Mutations of a 77-residue minibinder against a Micromonosporaceae 2'-5' RNA ligase family protein

The surface covered by the binder was a patch of strands and loops on a 2'-5' RNA ligase family protein from Micromonosporaceae, where acidic and basic side chains lay among aromatic and aliphatic ones. All structures were computed rather than measured, so every effect on binding should be read as a prediction.

Target sequence: MVAAPARRVVVIFPNAANTGAVEGFRARWDPLAAQVRAHITLVFPFETDAAAADELRRSIAGVAARQAPFAIELVEPTIWEREYLFLLARQGGAEIGRLHHALYDALPEALKEGGFVPHMTIGRRQVPQEIEAAYHGARGLNLEVCGFARELTVYRIDPDGSRRAEVVVPLGKDPTGG

Starting binder sequence: SKLSKEELREVVRARIEELKDKYDAYVKAKRKGKKKKGVEEFTWKDIKELMDLFRALRDAGFTEFQKEMEEFSEFYR

Predicted complex (target, then binder):
């Protein structure tokens, strides 16, 4: 019996001292806050074999080794696809974009991507008035996340919706052999 | 010309089912670790179309795909 497929995501959890305000905001406006802390998605959910974690670590480690840790500044609230509220990158977006593309090249299991905006999700509401209220709230608080990307994380989404970090790979300065 | 609300529902539902079948075939191929002959890639364009169709039905008052819409919403996070 072959193990059931597992859904996985590759993210950055920023190393930032000032996340209390954004986590408080997410607790009100993003139902996912109960399951996972604030993050930047690099590879959107994709299907994998349940036992793929070691192979994923190796594939991701090569990408991570070629990217030095970098500064991140997420500051621009933006409504996305009518139902999501993002903070967009003012700093670190180019590095996030390069990681995104390099990871998709390294992970053939991932779905082909047709448009990517470096971001952190801070809200999700299906009622238009609520997402608009969240947008204005974020602007009024001048929400931002300022910190560093120092590692890549793979987390697994279980069938019950719970999220578990499986693989953590540090970013590096040397492209090979580090 | 103008289609009834129910006729629009059936056209949209048929396209949703096509895209769901495409997704299921793609997932099955990924599980086996090999590209199967005749299995199309499932792309972000397909995800966007699927989500637009789910929302169109929801906006028209039809709820039969609410669970699937929530499942696929993970691709926007």
């Amino acid at each position: 019996m072959v193990a059931a497929p597992a859904r996985r995501v590759v993210v950055i959890f920023p190393n930032a001292a000032n996340t209390g305000a954004v986590e408080g905001f997410r607790a009100r406006w993003d139902p996912l806050a109960a399951q996972v802390r604030a993050h930047i998605t690099l590879v959107f959910p994709f299907e994998t074999d349940a036992a793929a974690a070691d192979e994923l670590r190796r594939s991701i480690a090569g990408v991570a080794a070629r990217q030095a840790p970098f500064a991140i500044e997420l500051v621009e609230p933006t409504i996305w696809e009518r139902e999501y509220l993002f903070l967009l990158a003012r700093q670190g977006g180019a590095e996030i974009g390069r990681l995104h593309h390099a990871l998709y090249d390294a992970l053939p299991e991932a779905l082909k991507e047709g448009g990517f905006v470096p971001h952190m999700t801070i809200g999700r509401r299906q009622v238009p008035q609520e997402i608009e209220a969240a947008y204005h709230g974020a602007r009024g608080l001048n929400l931002e996340v300022c910190g560093f990307a120092r590692e890549l994380t793979v987390y697994r989404i279980d069938p019950d919706g719970s999220r578990r970090a499986e693989v953590v790979v540090p970013l590096g300065k040397d492209p090979t052999g580090g | 010309s103008k289609l009834s609300k129910e006729e629009l529902r059936e056209v949209v539902r048929a396209r949703i089912e096509e895209l769901k079948d495409k997704y299921d075939a793609y997932v099955k191929a990924k599980r086996k670790g090999k590209k199967k002959k005749g299995v199309e890639e499932f792309t972000w364009k397909d995800i966007k179309e699927l989500m637009d169709l789910f929302r169109a039905l929801r906006d028209a008052g039809f709820t039969e795909f609410q669970k699937e819409m929530e499942e696929f919403s993970e691709f926007y996070r």

The binder had three helices, with its C-terminal residue just beyond the third. In each round, a variant was made from the best design so far, called the parent sequence, and compared with it.

Round 1 tested M69E in the third helix, where the binder's Met69 had made no lasting contact with the target. Introduced into the parent sequence, M69E produced a predicted gain in binding and was carried forward. The new glutamate lay near the target's Glu83, a like charge, and the binder's Trp44 lost some contact with the target's Lys112. These changes did not explain the gain.

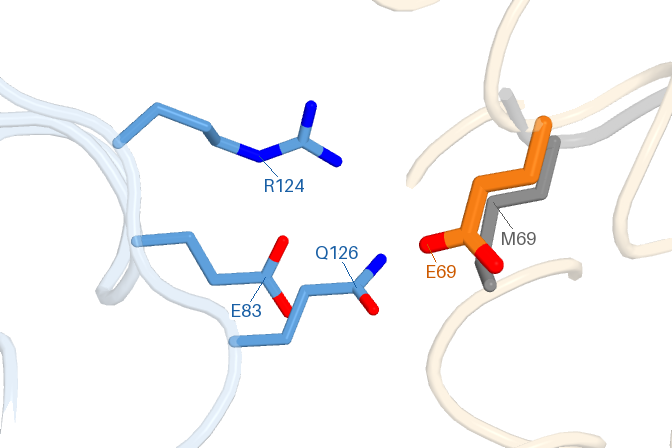
M69E beside the target's Glu83, Arg124 and Gln126, with the old side chain in gray, the new one in orange and target residues in blue. The close-ups each come from a single predicted structure, whose polar contacts are dashed; only those that persist from model to model count as bonds in the text.

Round 2 tested E71Y+E74D, also in the third helix. The backbone of Glu71 had hydrogen-bonded to the target's Arg7, and Glu74 had formed a salt bridge with the target's Arg163. The pair outperformed the parent sequence in predicted binding, and both mutations were kept. Tyr71 preserved the backbone bond, lay against the target's Arg7 and Glu47, and hydrogen-bonded to Glu47. The shorter Asp74 bridged both Arg7 and Arg163 and touched the target's Pro45. Either mutation could have helped, and this round did not separate them.

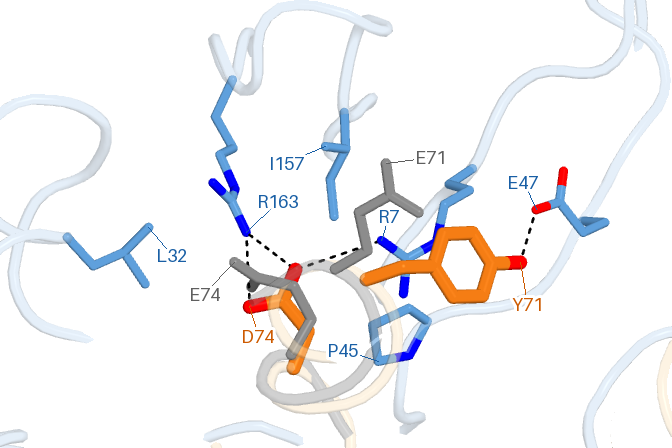
E71Y+E74D with the target's Arg7, Pro45, Glu47 and Arg163.

Round 3 tested R55E+R77V. Arg55, in the second helix, had paired with the target's Glu83 and hydrogen-bonded to the backbone of Glu81. The terminal Arg77 had paired with the target's Asp30, rested against Leu32 and Tyr84, and bonded through its backbone to Thr41, His119 and Thr121. Under R55E+R77V, predicted affinity fell sharply, and the binder could not be placed reliably. A glutamate facing Glu83 might have been repelled, and valine could not have reproduced the bridge to Asp30, but neither effect was isolated.

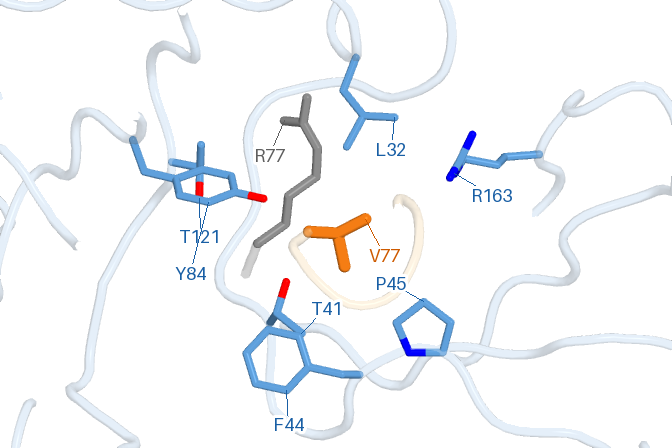
R77V with the target's Leu32, Thr41, Tyr84 and Thr121.

Round 4 tested R77Y alone, replacing the arginine that had bridged to the target's Asp30 while lying near the like-charged Arg124. The R77Y form was predicted to grip the target about as tightly, and the parent sequence was retained. Tyr77 hydrogen-bonded to Asp30, kept the backbone bonds, and fitted against the target's Asp30, Leu32, Tyr84, Thr121 and Arg124. Broader packing and relief from charge repulsion may have offset the lost salt bridge.

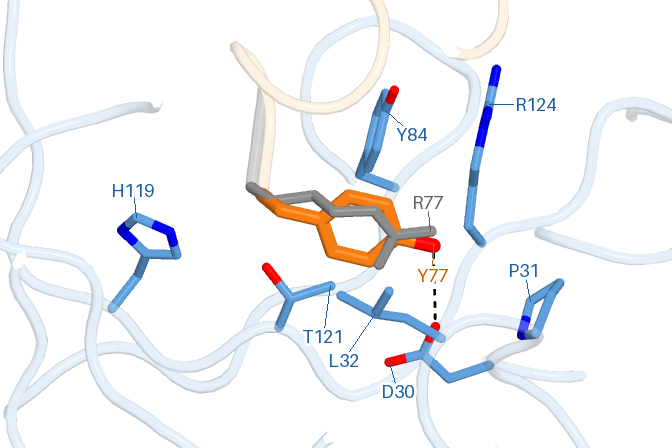
R77Y among the target's Asp30, Leu32, Tyr84, His119, Thr121 and Arg124.

Round 5 tested K48R+E69I+Y71F+D74E. On the target, Lys48 had paired with Glu81, Glu69 had lain near Glu83, Tyr71 had engaged Arg7 and Glu47, and Asp74 had bridged Arg7 and Arg163. In this variant, the binder's predicted hold was weaker, and the mutations were discarded. The binder adopted a different pose, in which Arg48 only grazed the target's Glu47 and neither Ile69 nor Phe71 kept a stable contact. Glu74 paired with the target's Arg124 but came near the like-charged Asp30. With the whole interface rearranged, no single mutation could be blamed.

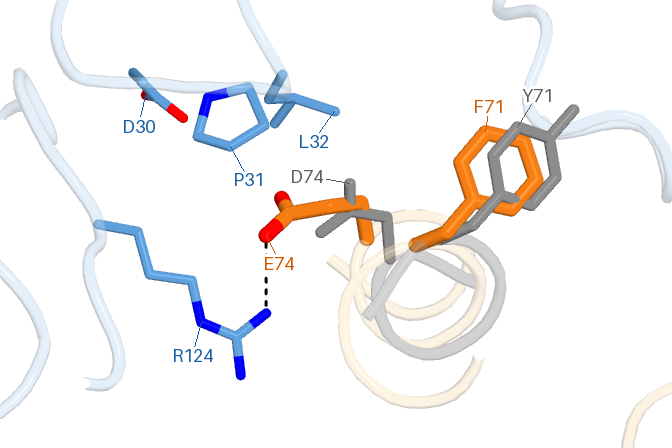
Y71F+D74E near the target's Asp30, Pro31, Leu32 and Arg124, with the old binder laid onto the variant's pose.

Round 6 tested S73Y+R77Y. Ser73, in the third helix, had hydrogen-bonded through its backbone to the target's Tyr84, and Arg77 had paired with Asp30. The variant's predicted affinity decreased greatly relative to the parent sequence, which was retained. Tyr73 kept the backbone bond and reached the target's Arg124 and Gln126, while Tyr77 lacked the backbone bond to Thr121 seen in round 4. Since R77Y alone had been neutral, the loss pointed to S73Y. Despite its added contacts, the large ring may have crowded the seating of the C-terminus.

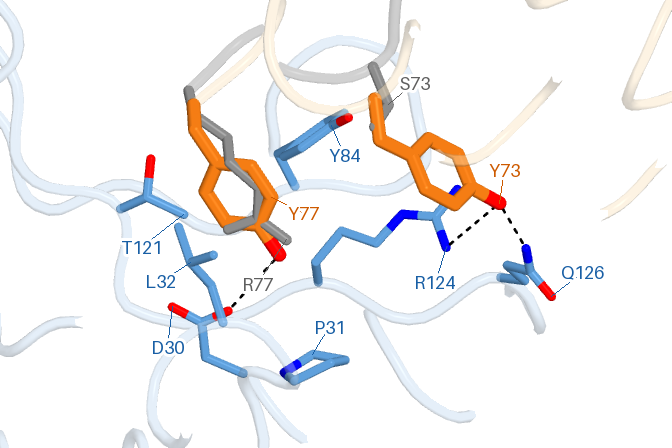
S73Y+R77Y with the target's Asp30, Tyr84, Thr121, Arg124 and Gln126.

Round 7 tested E41K+S73V. Glu41, in a binder loop, had only brushed the target's Lys112, and Ser73 had made its backbone bond to Tyr84. Introduced together, these mutations produced a large predicted loss in binding and were dropped. Lys41 found no steady partner, while Val73 kept the bond and pressed against the target's Arg124. Extra bulk at position 73 was again a plausible cause, and the branched valine also suits helices poorly, although the charge reversal at position 41 could have contributed.

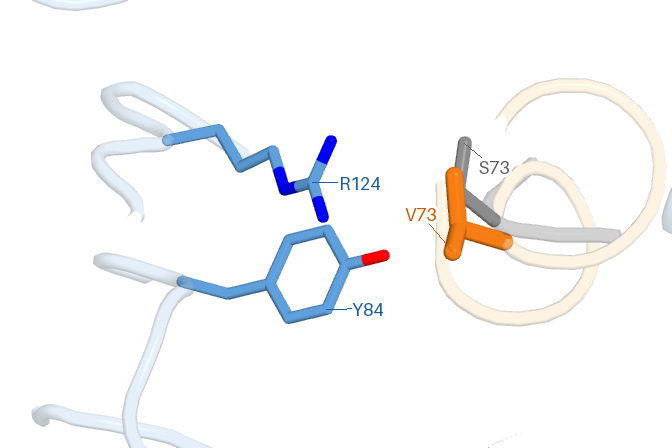
S73V beside the target's Tyr84 and Arg124.

Round 8 tested V27T+K30L+S73A+R77Y. In the first helix, Val27 had touched the target's Glu47, and Lys30 had hydrogen-bonded to the backbone of Pro108. Ser73 and Arg77 had held their contacts with the target's Tyr84 and Asp30, respectively. Set against the parent sequence, this combination was predicted to bind better, and all its mutations were carried forward. Thr27 stayed against Glu47, Leu30 met the target's Glu109, and the binder's Arg31 gained contact with Thr48. Ala73 kept the backbone bond, and Tyr77 sat as in round 4. A small, helix-favoring alanine was consistent with the earlier results at position 73, but its share of the gain was unknown.

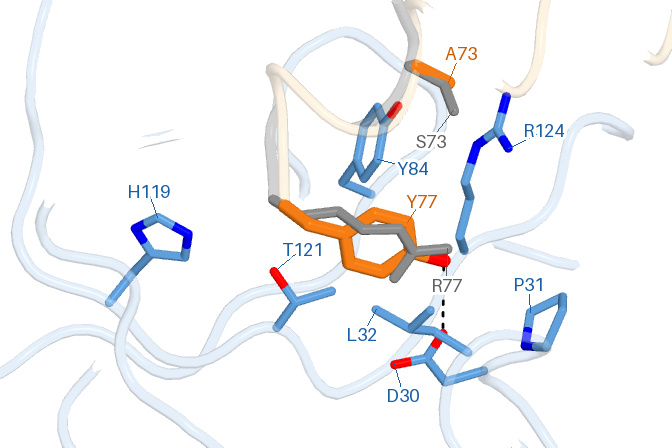
S73A+R77Y with the target's Asp30, Leu32, Tyr84, Thr121 and Arg124.

Round 9 tested K32S in the first helix, where Lys32 had no persistent contact with the target. Under K32S, predicted affinity hardly moved, and the mutation was not adopted. Ser32 also made no stable contact, as expected for a position outside the interface.

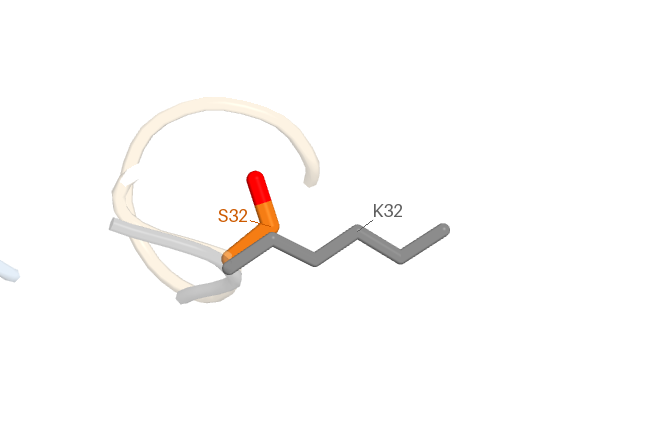
K32S, with no target residue close enough to be drawn.

Round 10 tested Y77F, removing the hydroxyl from the tyrosine that had hydrogen-bonded to the target's Asp30. The Y77F form was predicted to grip the target less tightly, so tyrosine was kept. The pose shifted, and Phe77 moved to a largely hydrophobic site that included the target's Val9, Val11, Val36, Tyr155 and Ile157. Its backbone bonds to His119 and Thr121 disappeared, as did the bond from the binder's Tyr71 to Glu47. Arginine and tyrosine could both donate a hydrogen bond to Asp30, which suggested that this polar link held the terminus in place.

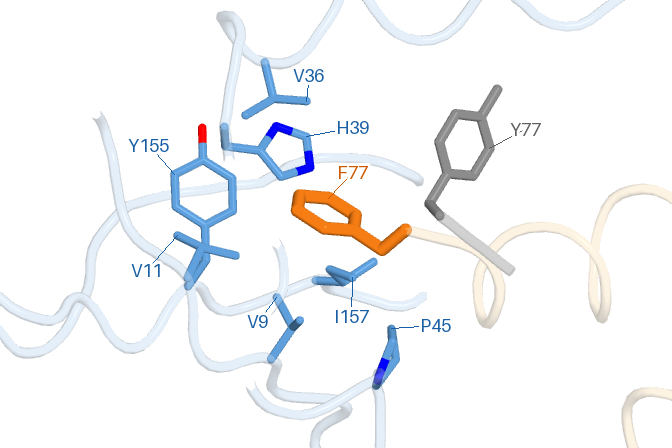
Y77F with the target's Val9, Val11, Val36, His39, Tyr155 and Ile157.

Round 11 tested D74Y, replacing the aspartate that had bridged the target's Arg7 and Arg163. In the D74Y variant, the predicted hold on the target was far weaker, and the mutation was rejected. No dependable binding pose emerged. A bulky neutral ring probably could neither fit between the arginines nor balance their charge.

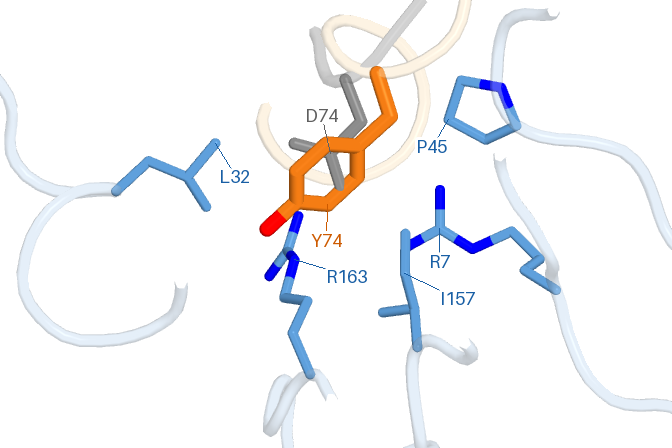
D74Y near the target's Arg7, Pro45 and Arg163, with the variant laid onto the earlier design's pose.

Round 12 tested Y76F at the end of the third helix, where Tyr76 had rested against the target's Glu81 and Tyr84. The variant's predicted affinity increased relative to the parent sequence, and Y76F was carried forward. Phe76 kept the same partners, while the binder's Thr27 lost contact with Glu47. The tyrosine hydroxyl had made no hydrogen bond to the target, so removing it may have spared the cost of burying an unpaired polar group.

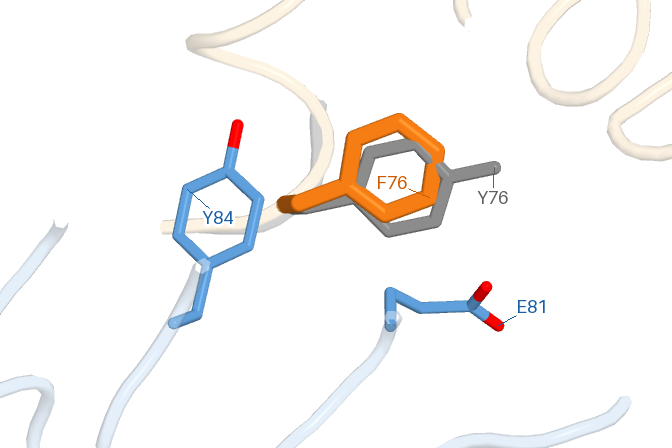
Y76F against the target's Glu81 and Tyr84.

Round 13 tested Y71E, a return to the starting residue. Tyr71 had lain along the target's Arg7 and hydrogen-bonded to Glu47. Introduced into the parent sequence, Y71E produced a large predicted loss in binding and was discarded. Glu71 kept only the backbone bond to Arg7, and the binder's Arg31 lost contact with the target's Glu47 and Thr48. This isolated the value of Tyr71, probably arising from both its ring and its hydroxyl, whereas glutamate brought an unsuitable charge toward Glu47.

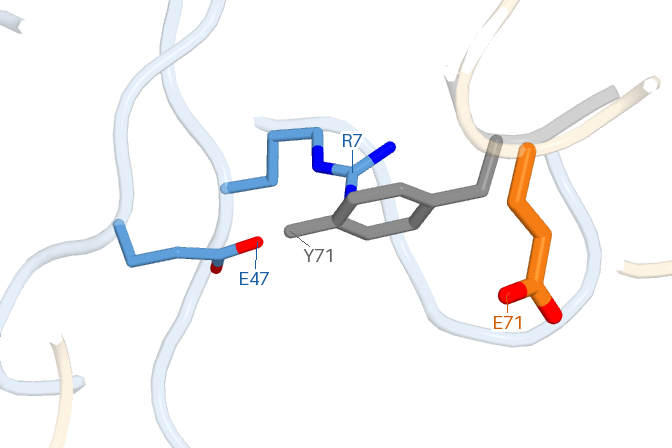
Y71E beside the target's Arg7 and Glu47.

Round 14 tested Y26F+R31L+R58Q+Y71F. Tyr26 had touched the target's Leu111, and Arg31 had lain against Pro5, Glu47 and Thr48. Arg58 had paired with the target's Glu83 and touched Gln126, while Tyr71 had engaged Arg7 and Glu47. The set fell far short of the parent sequence in predicted binding and was not kept. Phe26 still met Leu111, but Leu31 reached only Thr48, Gln58 had no lasting partner, and Phe71 lost the bond to Glu47. The pose shifted, and Ala73 lost its bond to the target's Tyr84. Removing several polar links probably loosened the interface, though their separate effects were unresolved.

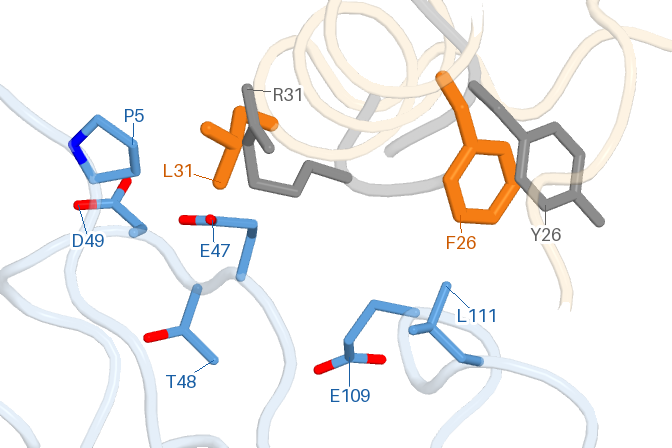
Y26F+R31L with the target's Pro5, Glu47, Thr48 and Leu111.

Round 15 tested R55P. Arg55 had formed a salt bridge with the target's Glu83 while lying near Arg82. Under R55P, predicted affinity dropped steeply, and the parent sequence was retained. The binder took a different pose, with Pro55 making no stable contact. Both substitutions tried here removed the positive charge facing Glu83, and proline probably also distorted the second helix.

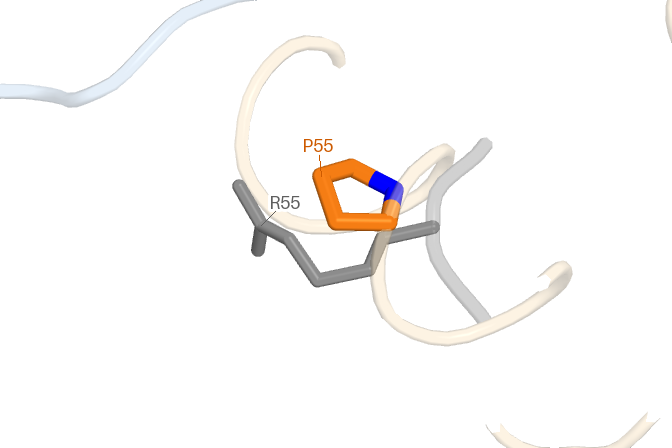
R55P, with the old binder laid onto the variant's pose and no target residue close enough to be drawn.

The best design overall came from round 12 and carried V27T+K30L+M69E+E71Y+S73A+E74D+Y76F+R77Y. It was predicted to bind far better than the starting design, and its interface was modeled with confidence.

Final binder sequence: SKLSKEELREVVRARIEELKDKYDAYTKALRKGKKKKGVEEFTWKDIKELMDLFRALRDAGFTEFQKEEEYFADFFY

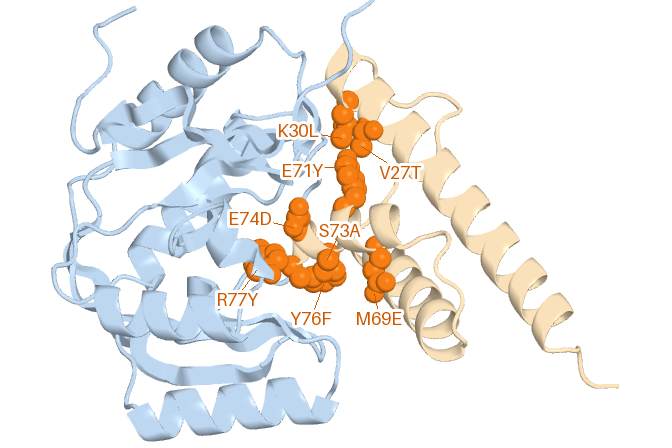
The whole final complex, with the target in pale blue, the binder in pale orange and side chains that differ from the start as orange spheres.

The predictions favored an interface centered on the binder's third helix and C-terminus. Position 71 was best served by tyrosine against the target's Arg7 and Glu47, position 74 by aspartate between Arg7 and Arg163, and position 76 by phenylalanine against Glu81 and Tyr84. Position 73 suited a small residue. Position 77 suited tyrosine or arginine, able to bond to the target's Asp30 while the backbone engaged Thr41, His119 and Thr121. Glutamate was preferred to methionine at position 69 for unclear reasons, although it bonded to the target's Gln126 in the final model.

Around this core, the favored designs kept the binder's basic Lys48, Arg55 and Arg58 facing the target's Glu81 and Glu83. They also kept the binder's Tyr26 and Phe75 against Leu111, and Trp44 against the target's Phe44, though of these supporting positions only 55 was tested alone. The predictions disfavored bulk at position 73, tyrosine at 74, glutamate at 71, proline at 55, and removal of the hydroxyl at 77.